# Mutating a minibinder against cytidine deaminase

The target is cytidine deaminase from an unclassified Sphingomonas.

Target sequence: MNDVKPQHLIAEARKAARNAYAPYSGFGVGAAVLLTDGTIVTGANFENASYGLSLCAETVALATISAQGRLRDVAEIGVIGGLIGPDGPQGTTPVSPCGRCRQIINEAAQLGDRDLPIHCGAAEGDAITTYKLSELLPAAFGPKDLL

Starting minibinder sequence: GVEEEFKRMSFMELYRLMDYVIRTNQYSREFIRLLIKAMLDKVRGENEFGQKLLVGSLIDLYYMYGKEFVRDALEYVRDNLPYEANYEVRFYLN

A model of the two together, with the target as the first chain:
């Protein structure tokens, strides 16, 4: 695996994060999803005053991918975030998907039959921690459980 | 200590802390349990919006740490909050 790919996904996630709409949490996240054909689809927070309608960055990206008919083609995911300051998200603490987004990612992973690498970076700096989805989701529920 | 600090915080401050805690994934299970308790202690005074924020946090923690980690909190929410806020909880307790 080429180490340049995780850093490239993190850069794309950072670009997306600048557009995060997160007035309620104050925590802005960007996601970049690599498809099997090499294309990258991004997302950022899309929060709503009615809480249950808020979408995480990873969900925005995956919903876009689903609308393109490519939900089984998800290969890797990069995510970054931080507390929103004057110039957008900031900080050096790596960010992982929230629990709901881990479950949403799992739907795509099972459809594509892949245990996805998830590259967790920060809004700033070079730190990247990579997990496999299976490491992050002990209570997974997916298409295979429903048949 | 930590419990006394949480008692001084508003529900929205506790929620924003919980969101930060979930996203950074750098806090102990013990810390998270204390934060859950602090949010539960205040949640009945919140409107539907605030109550749904707690439910969302518990669902995140369910996927991160499993049902048993959040079972007592989910049961409390099922038993003590209005249906409009807690309807999803039954799905996760099943």

All structures and binding outcomes here are computed predictions, not assay measurements.

## Round 1

Problem: What does Ile59→Val/Asp60→Glu do to the starting binder, our first incumbent?

Solution: Predicted binding is reduced. Originally, both residues contact target Arg100, and binder Asp60 makes a salt bridge with it plus hydrogen bonds to the backbone of target Gly99 and Arg100. The mutant cannot be placed with confidence. Glutamate keeps the charge but may be too long for that network, though the smaller valine could also matter.

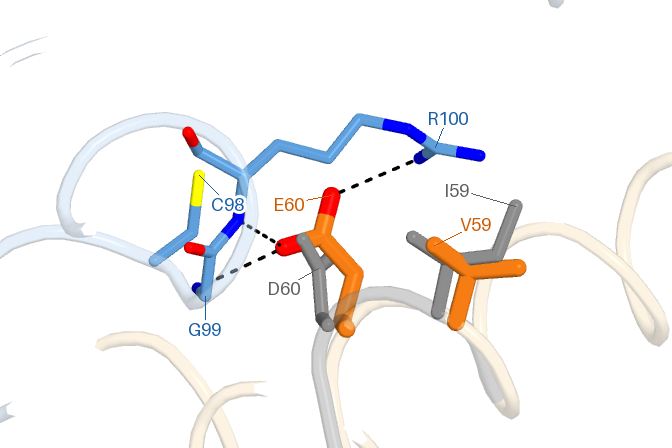
Ile59→Val/Asp60→Glu beside target Cys98, Gly99 and Arg100, with old side chains gray, new ones orange and target residues blue. Dashes in these pictures mark polar contacts in a single prediction; the text goes by what most predictions agree on, which may be fewer bonds.

## Round 2

Problem: How does the binder fare with Phe49→Asp/Tyr63→Asn?

Solution: The pair is predicted to be damaging. In the incumbent's fourth helix, Phe49 rests against target Ala49 and Tyr51, and Tyr63 against target Gly99, Gln103 and Leu137. With small polar groups replacing both rings, no reliable complex emerges, perhaps because too much contact surface is lost.

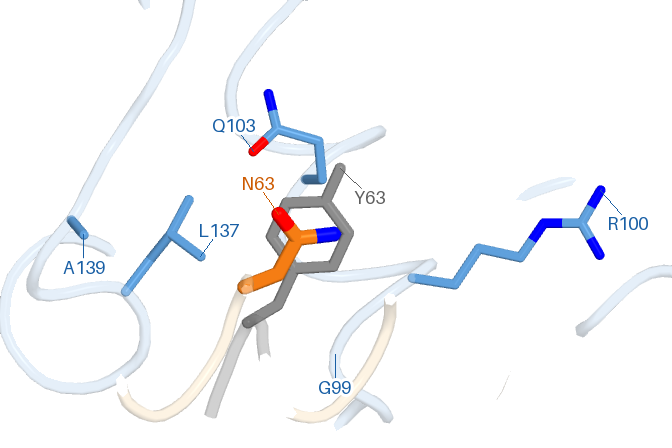
Tyr63→Asn near target Gly99, Gln103 and Leu137.

## Round 3

Problem: What follows from Arg16→Ser/Ile59→Trp?

Solution: The modelled interface deteriorates. Arg16, in the binder's second helix, hydrogen bonds to the backbone of target Pro23 and Tyr24, while binder Ile59 lies against target Arg100. Serine may fall short of that backbone, or tryptophan may crowd its neighbours; the mutant's placement is too uncertain to tell.

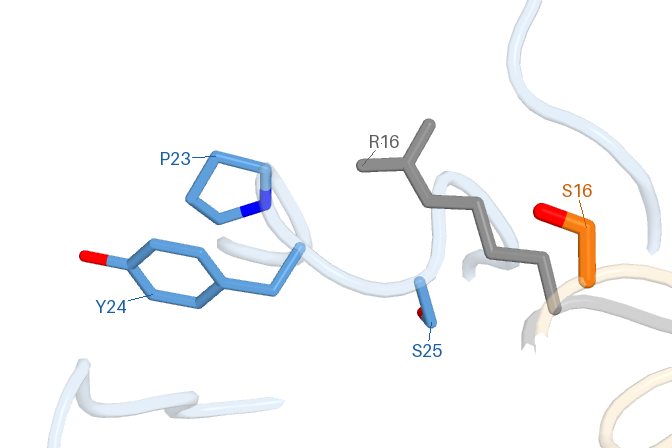
Arg16→Ser beside target Pro23, Tyr24 and Ser25.

## Round 4

Problem: What is the effect of Ile22→Ala alone?

Solution: It reduces predicted binding, so the starting design remains the incumbent. Binder Ile22 sits against target Cys98, and the alanine version has no dependable docking position. The larger hydrophobic side chain probably helps seat the second helix on this target loop.

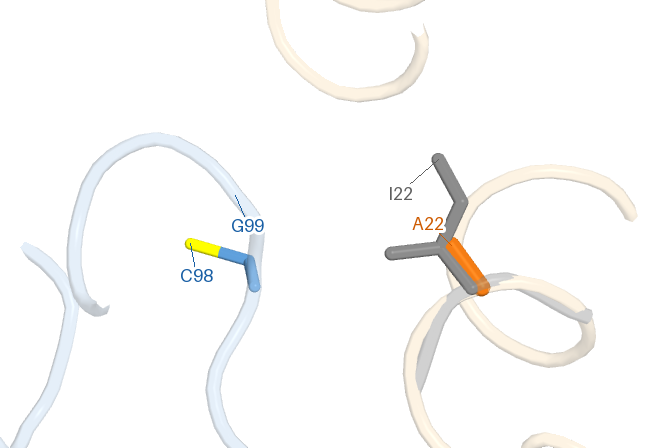
Ile22→Ala next to target Cys98 and Gly99.

## Round 5

Problem: How does the interface respond to Tyr15→Phe/Leu53→Phe?

Solution: The modelled interface improves, and this design becomes the incumbent. Both old side chains contact target Tyr51. The new ones keep that partner, with binder Phe15 adding target Ser25 and binder Phe53 adding target Tyr24, although binder Phe49 loses target Ala49 and Tyr51. Two nonpolar rings plausibly cover this tyrosine-rich patch better, but neither mutation can be credited separately.

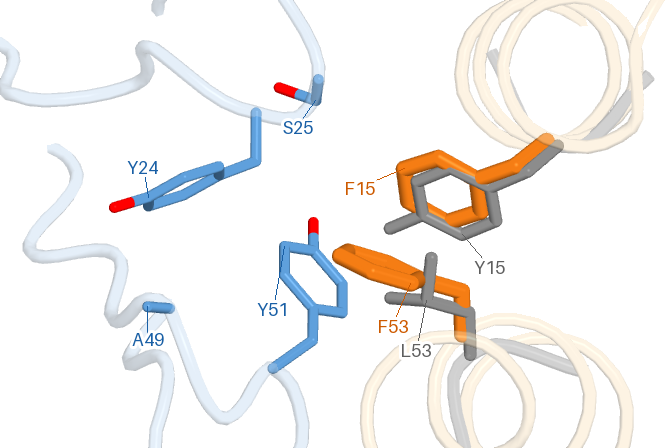
Tyr15→Phe/Leu53→Phe among target Tyr24, Ser25, Ala49 and Tyr51.

## Round 6

Problem: What happens with Arg16→Ile/Phe49→Ser?

Solution: Predicted binding is reduced. Binder Ile16 only grazes target Tyr24 and Ser25, without arginine's hydrogen bonds to the target backbone. Binder position 49 trades contact with target Ser50 for a faint brush with target Ala49. The missing hydrogen bonds are a plausible cause, consistent with round 3, but neither round isolates them.

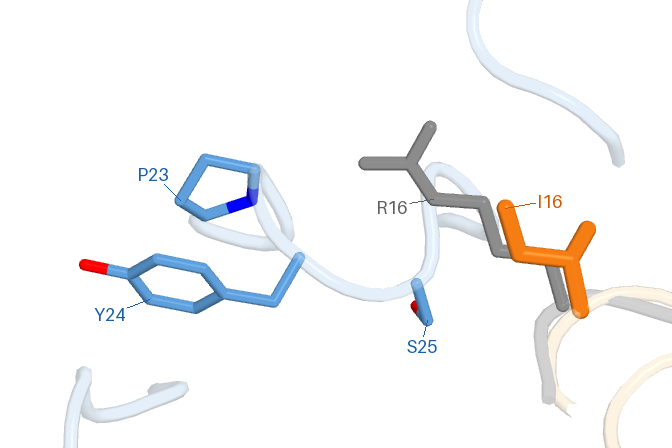
Arg16→Ile alongside target Pro23, Tyr24 and Ser25.

## Round 7

Problem: Where does Arg23→Pro/Phe53→Tyr take the design?

Solution: The modelled interface deteriorates sharply, leaving no credible bound arrangement. Binder Arg23 normally nestles among target Phe27, Val29, Val95, Pro97 and Cys98, forms a salt bridge with target Glu58 and hydrogen bonds to the backbone of target Ser96. Proline lacks that reach and charge and tends to disrupt helices. It is the likelier culprit, though the hydroxyl added to binder Phe53, beside target Tyr24 and Tyr51, may contribute.

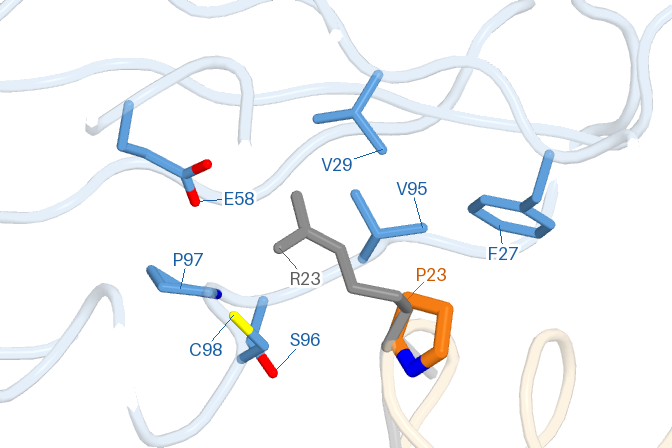
Arg23→Pro with target residues including Phe27, Glu58, Ser96 and Cys98.

## Round 8

Problem: What does Val55→Ala change?

Solution: The mutation is predicted to be tolerated, with no clear gain, and is not carried forward. Neither valine nor alanine makes a persistent target contact from this spot on the fourth helix, which probably explains the indifference.

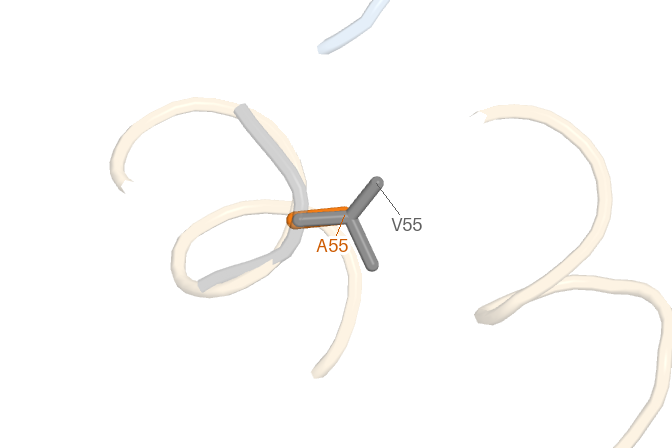
Val55→Ala, with no target residue near enough to draw.

## Round 9

Problem: How does Thr24→Glu/Asn25→Ser play out?

Solution: Predicted binding is greatly reduced. Binder Thr24 ends the second helix against target Thr93, and the loop residue after it, Asn25, skims target Ser96 and Arg102. The mutant yields no trustworthy complex. A long, charged glutamate may fit poorly where threonine sits, or serine may alter the loop.

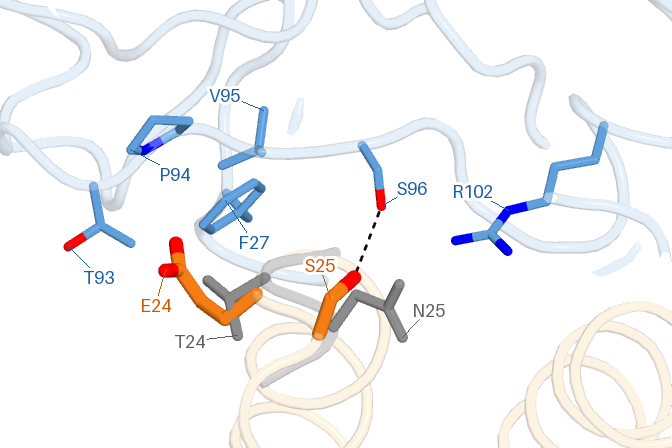
Thr24→Glu/Asn25→Ser near target Phe27, Thr93, Ser96 and Arg102.

## Round 10

Problem: What comes of Ile22→Asn/Tyr63→Asn?

Solution: This pair is predicted to be severely damaging. Binder Ile22 meets target Cys98, and binder Tyr63 spans target Gly99, Arg100, Gln103 and Leu137; with asparagines there, the binding position is unresolved. Together with rounds 2 and 4, this suggests that small side chains serve this region poorly, although Tyr63 is not tested alone.

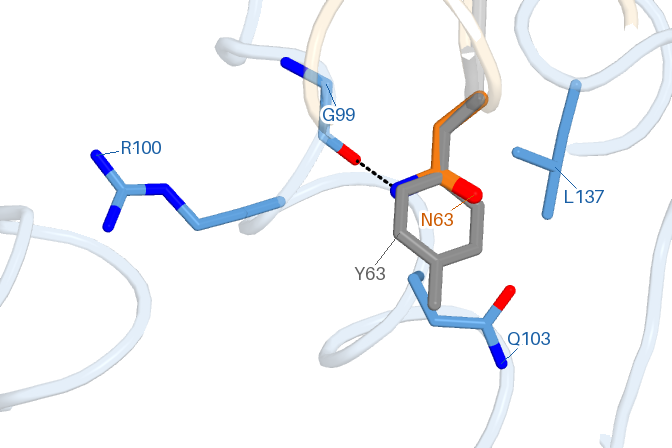
Tyr63→Asn beside target Gly99, Arg100, Gln103 and Leu137.

## Round 11

Problem: What is the effect of Gly56→Glu?

Solution: Predicted binding is improved, and the mutation joins the incumbent. Glycine scarcely reaches target Arg100 from the fourth helix. Glutamate forms a salt bridge with it and also lies against target Tyr51 and Gly52, while binder Phe49 loses target Ser50. The gain likely comes from filling unused space with a complementary charge.

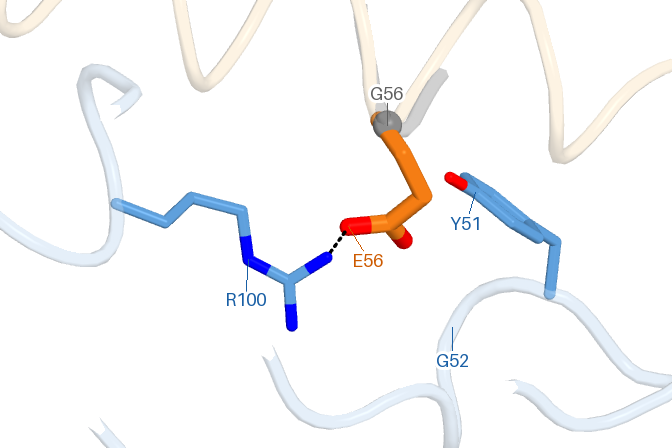
Gly56→Glu with target Tyr51, Gly52 and Arg100.

## Round 12

Problem: How does the incumbent respond to Phe15→Leu?

Solution: The modelled interface deteriorates greatly. Phenylalanine contacts target Ser25 and Tyr51, whereas leucine finds no steady partner. Binder Phe53 also loses target Tyr24, and binder Glu56 shifts its packing from target Tyr51 to target Arg100, while binder Phe49 picks up that tyrosine. Hydrophobicity alone seems insufficient: the ring may help organize the surrounding contacts.

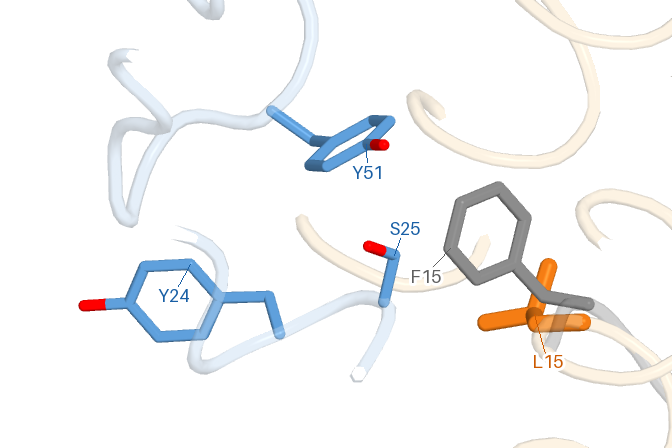
Phe15→Leu near target Tyr24, Ser25 and Tyr51.

## Round 13

Problem: What about Phe15→Leu/Phe53→Gln?

Solution: Predicted binding is again far below the incumbent's. Both rings facing target Tyr51 are gone, and no convincing complex remains. Because Phe15→Leu alone causes a large drop, this round says little about glutamine itself.

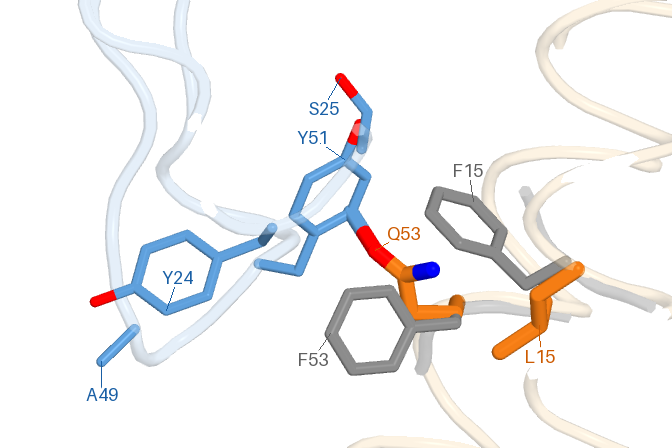
Phe15→Leu/Phe53→Gln among target Tyr24, Ser25, Ala49 and Tyr51.

## Round 14

Problem: What does Phe53→Ile do?

Solution: It is predicted to be damaging. Isoleucine keeps contact with target Tyr51 but, like the starting leucine, misses target Tyr24. Binder Phe49 gains target Tyr24, Ala49 and Tyr51 without making up the difference. A ring at binder position 53 appears better suited to bridging the two tyrosines.

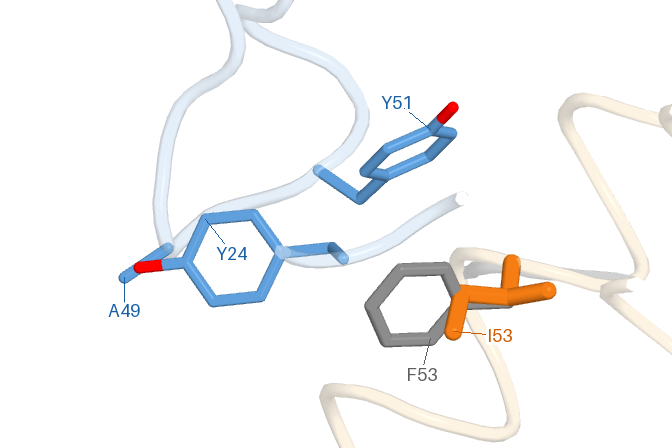
Phe53→Ile beside target Tyr24, Ala49 and Tyr51.

## Round 15

Problem: How does the design fare with Tyr65→Met?

Solution: Predicted binding is essentially unchanged, and the incumbent stays. Binder Tyr65 has only a glancing contact with target Pro138, and methionine has no lasting one, so there seems to be little at stake here.

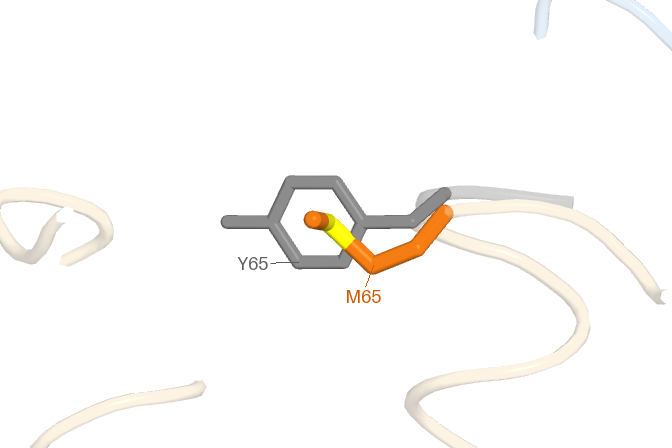
Tyr65→Met, with no target residue close enough to show.

## Round 16

Problem: What follows from Met12→Phe/Asp19→Ala?

Solution: The pair is predicted to be advantageous and enters the incumbent. On the binder's second helix, Phe12 settles against target Tyr24, which methionine only brushes. Binder Ala19 keeps just a trace of aspartate's contact with target Ser25, and binder Phe49 regains target Ser50. The added aromatic contact may explain the gain, but removing a charge from the interface could also help.

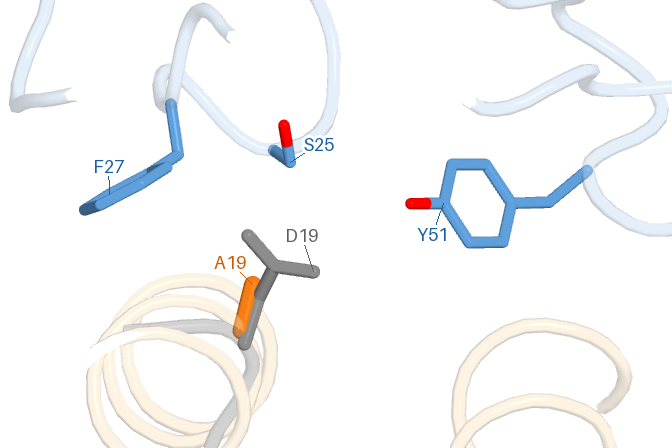
Asp19→Ala near target Ser25, Phe27 and Tyr51.

## Round 17

Problem: What happens with Met64→Arg?

Solution: Predicted binding is reduced, and the incumbent stands. Methionine rests against target Gly99 and Arg102, whereas arginine brings a second positive charge close to the latter. Binder Ile59 also loses its contact with target Arg100, and binder Asp60 its salt bridge. Repulsion plausibly unsettles this stretch of the fourth helix.

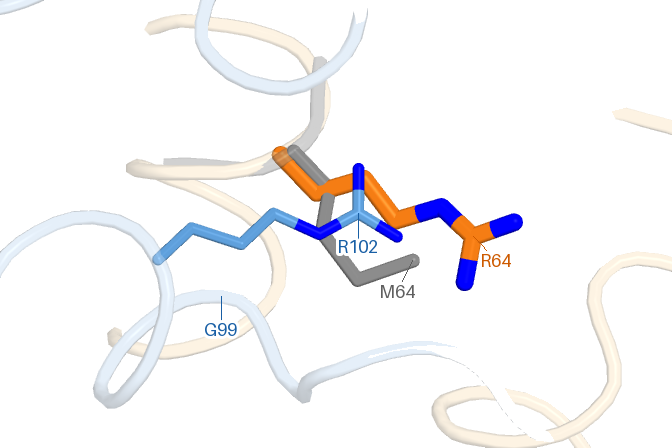
Met64→Arg next to target Gly99 and Arg102.

## The resulting design

The best design is the incumbent from round 16, carrying Met12→Phe/Tyr15→Phe/Asp19→Ala/Leu53→Phe/Gly56→Glu. Its predicted binding is greatly improved over the start, and its interface is modelled with confidence.

Final sequence: GVEEEFKRMSFFELFRLMAYVIRTNQYSREFIRLLIKAMLDKVRGENEFGQKFLVESLIDLYYMYGKEFVRDALEYVRDNLPYEANYEVRFYLN

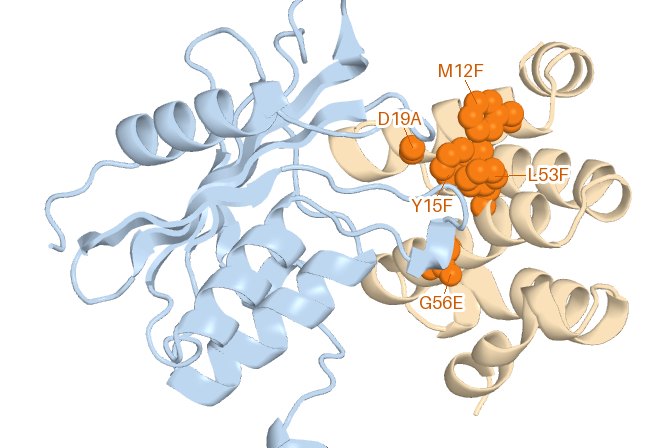
The whole final complex, with the target pale blue, the binder pale orange and side chains that differ from the start as orange spheres.

## What this target wants from a binder

The predictions favor aromatic rings around target Tyr24, Ser25 and Tyr51, supplied by phenylalanines at binder positions 12, 15 and 53. Single mutations support the rings at 53 and especially 15, while the benefit of Phe12 cannot be separated from that of Ala19.

Around target Arg100, they favor acidic side chains: binder Glu56, and probably Asp60, which also engages the target backbone. Near target Cys98 and Arg102, they prefer the sizeable hydrophobic side chains of binder Ile22 and Met64, respectively.

Several other binder residues look worth keeping, though they are mutated only in pairs. These are the long, positive Arg23 for target Glu58 and its surroundings, Arg16 for hydrogen bonds to the target backbone, and Thr24, Ile59 and Tyr63 for close packing. Binder positions 55 and 65 tolerate the replacements tried.

The predictions argue against aliphatic substitutes for the binder's rings at 15 and 53, trimming Ile22, and placing a positive charge beside target Arg102. With less certainty, they also disfavor proline at binder position 23, glutamate at 24 and a small polar residue at 63.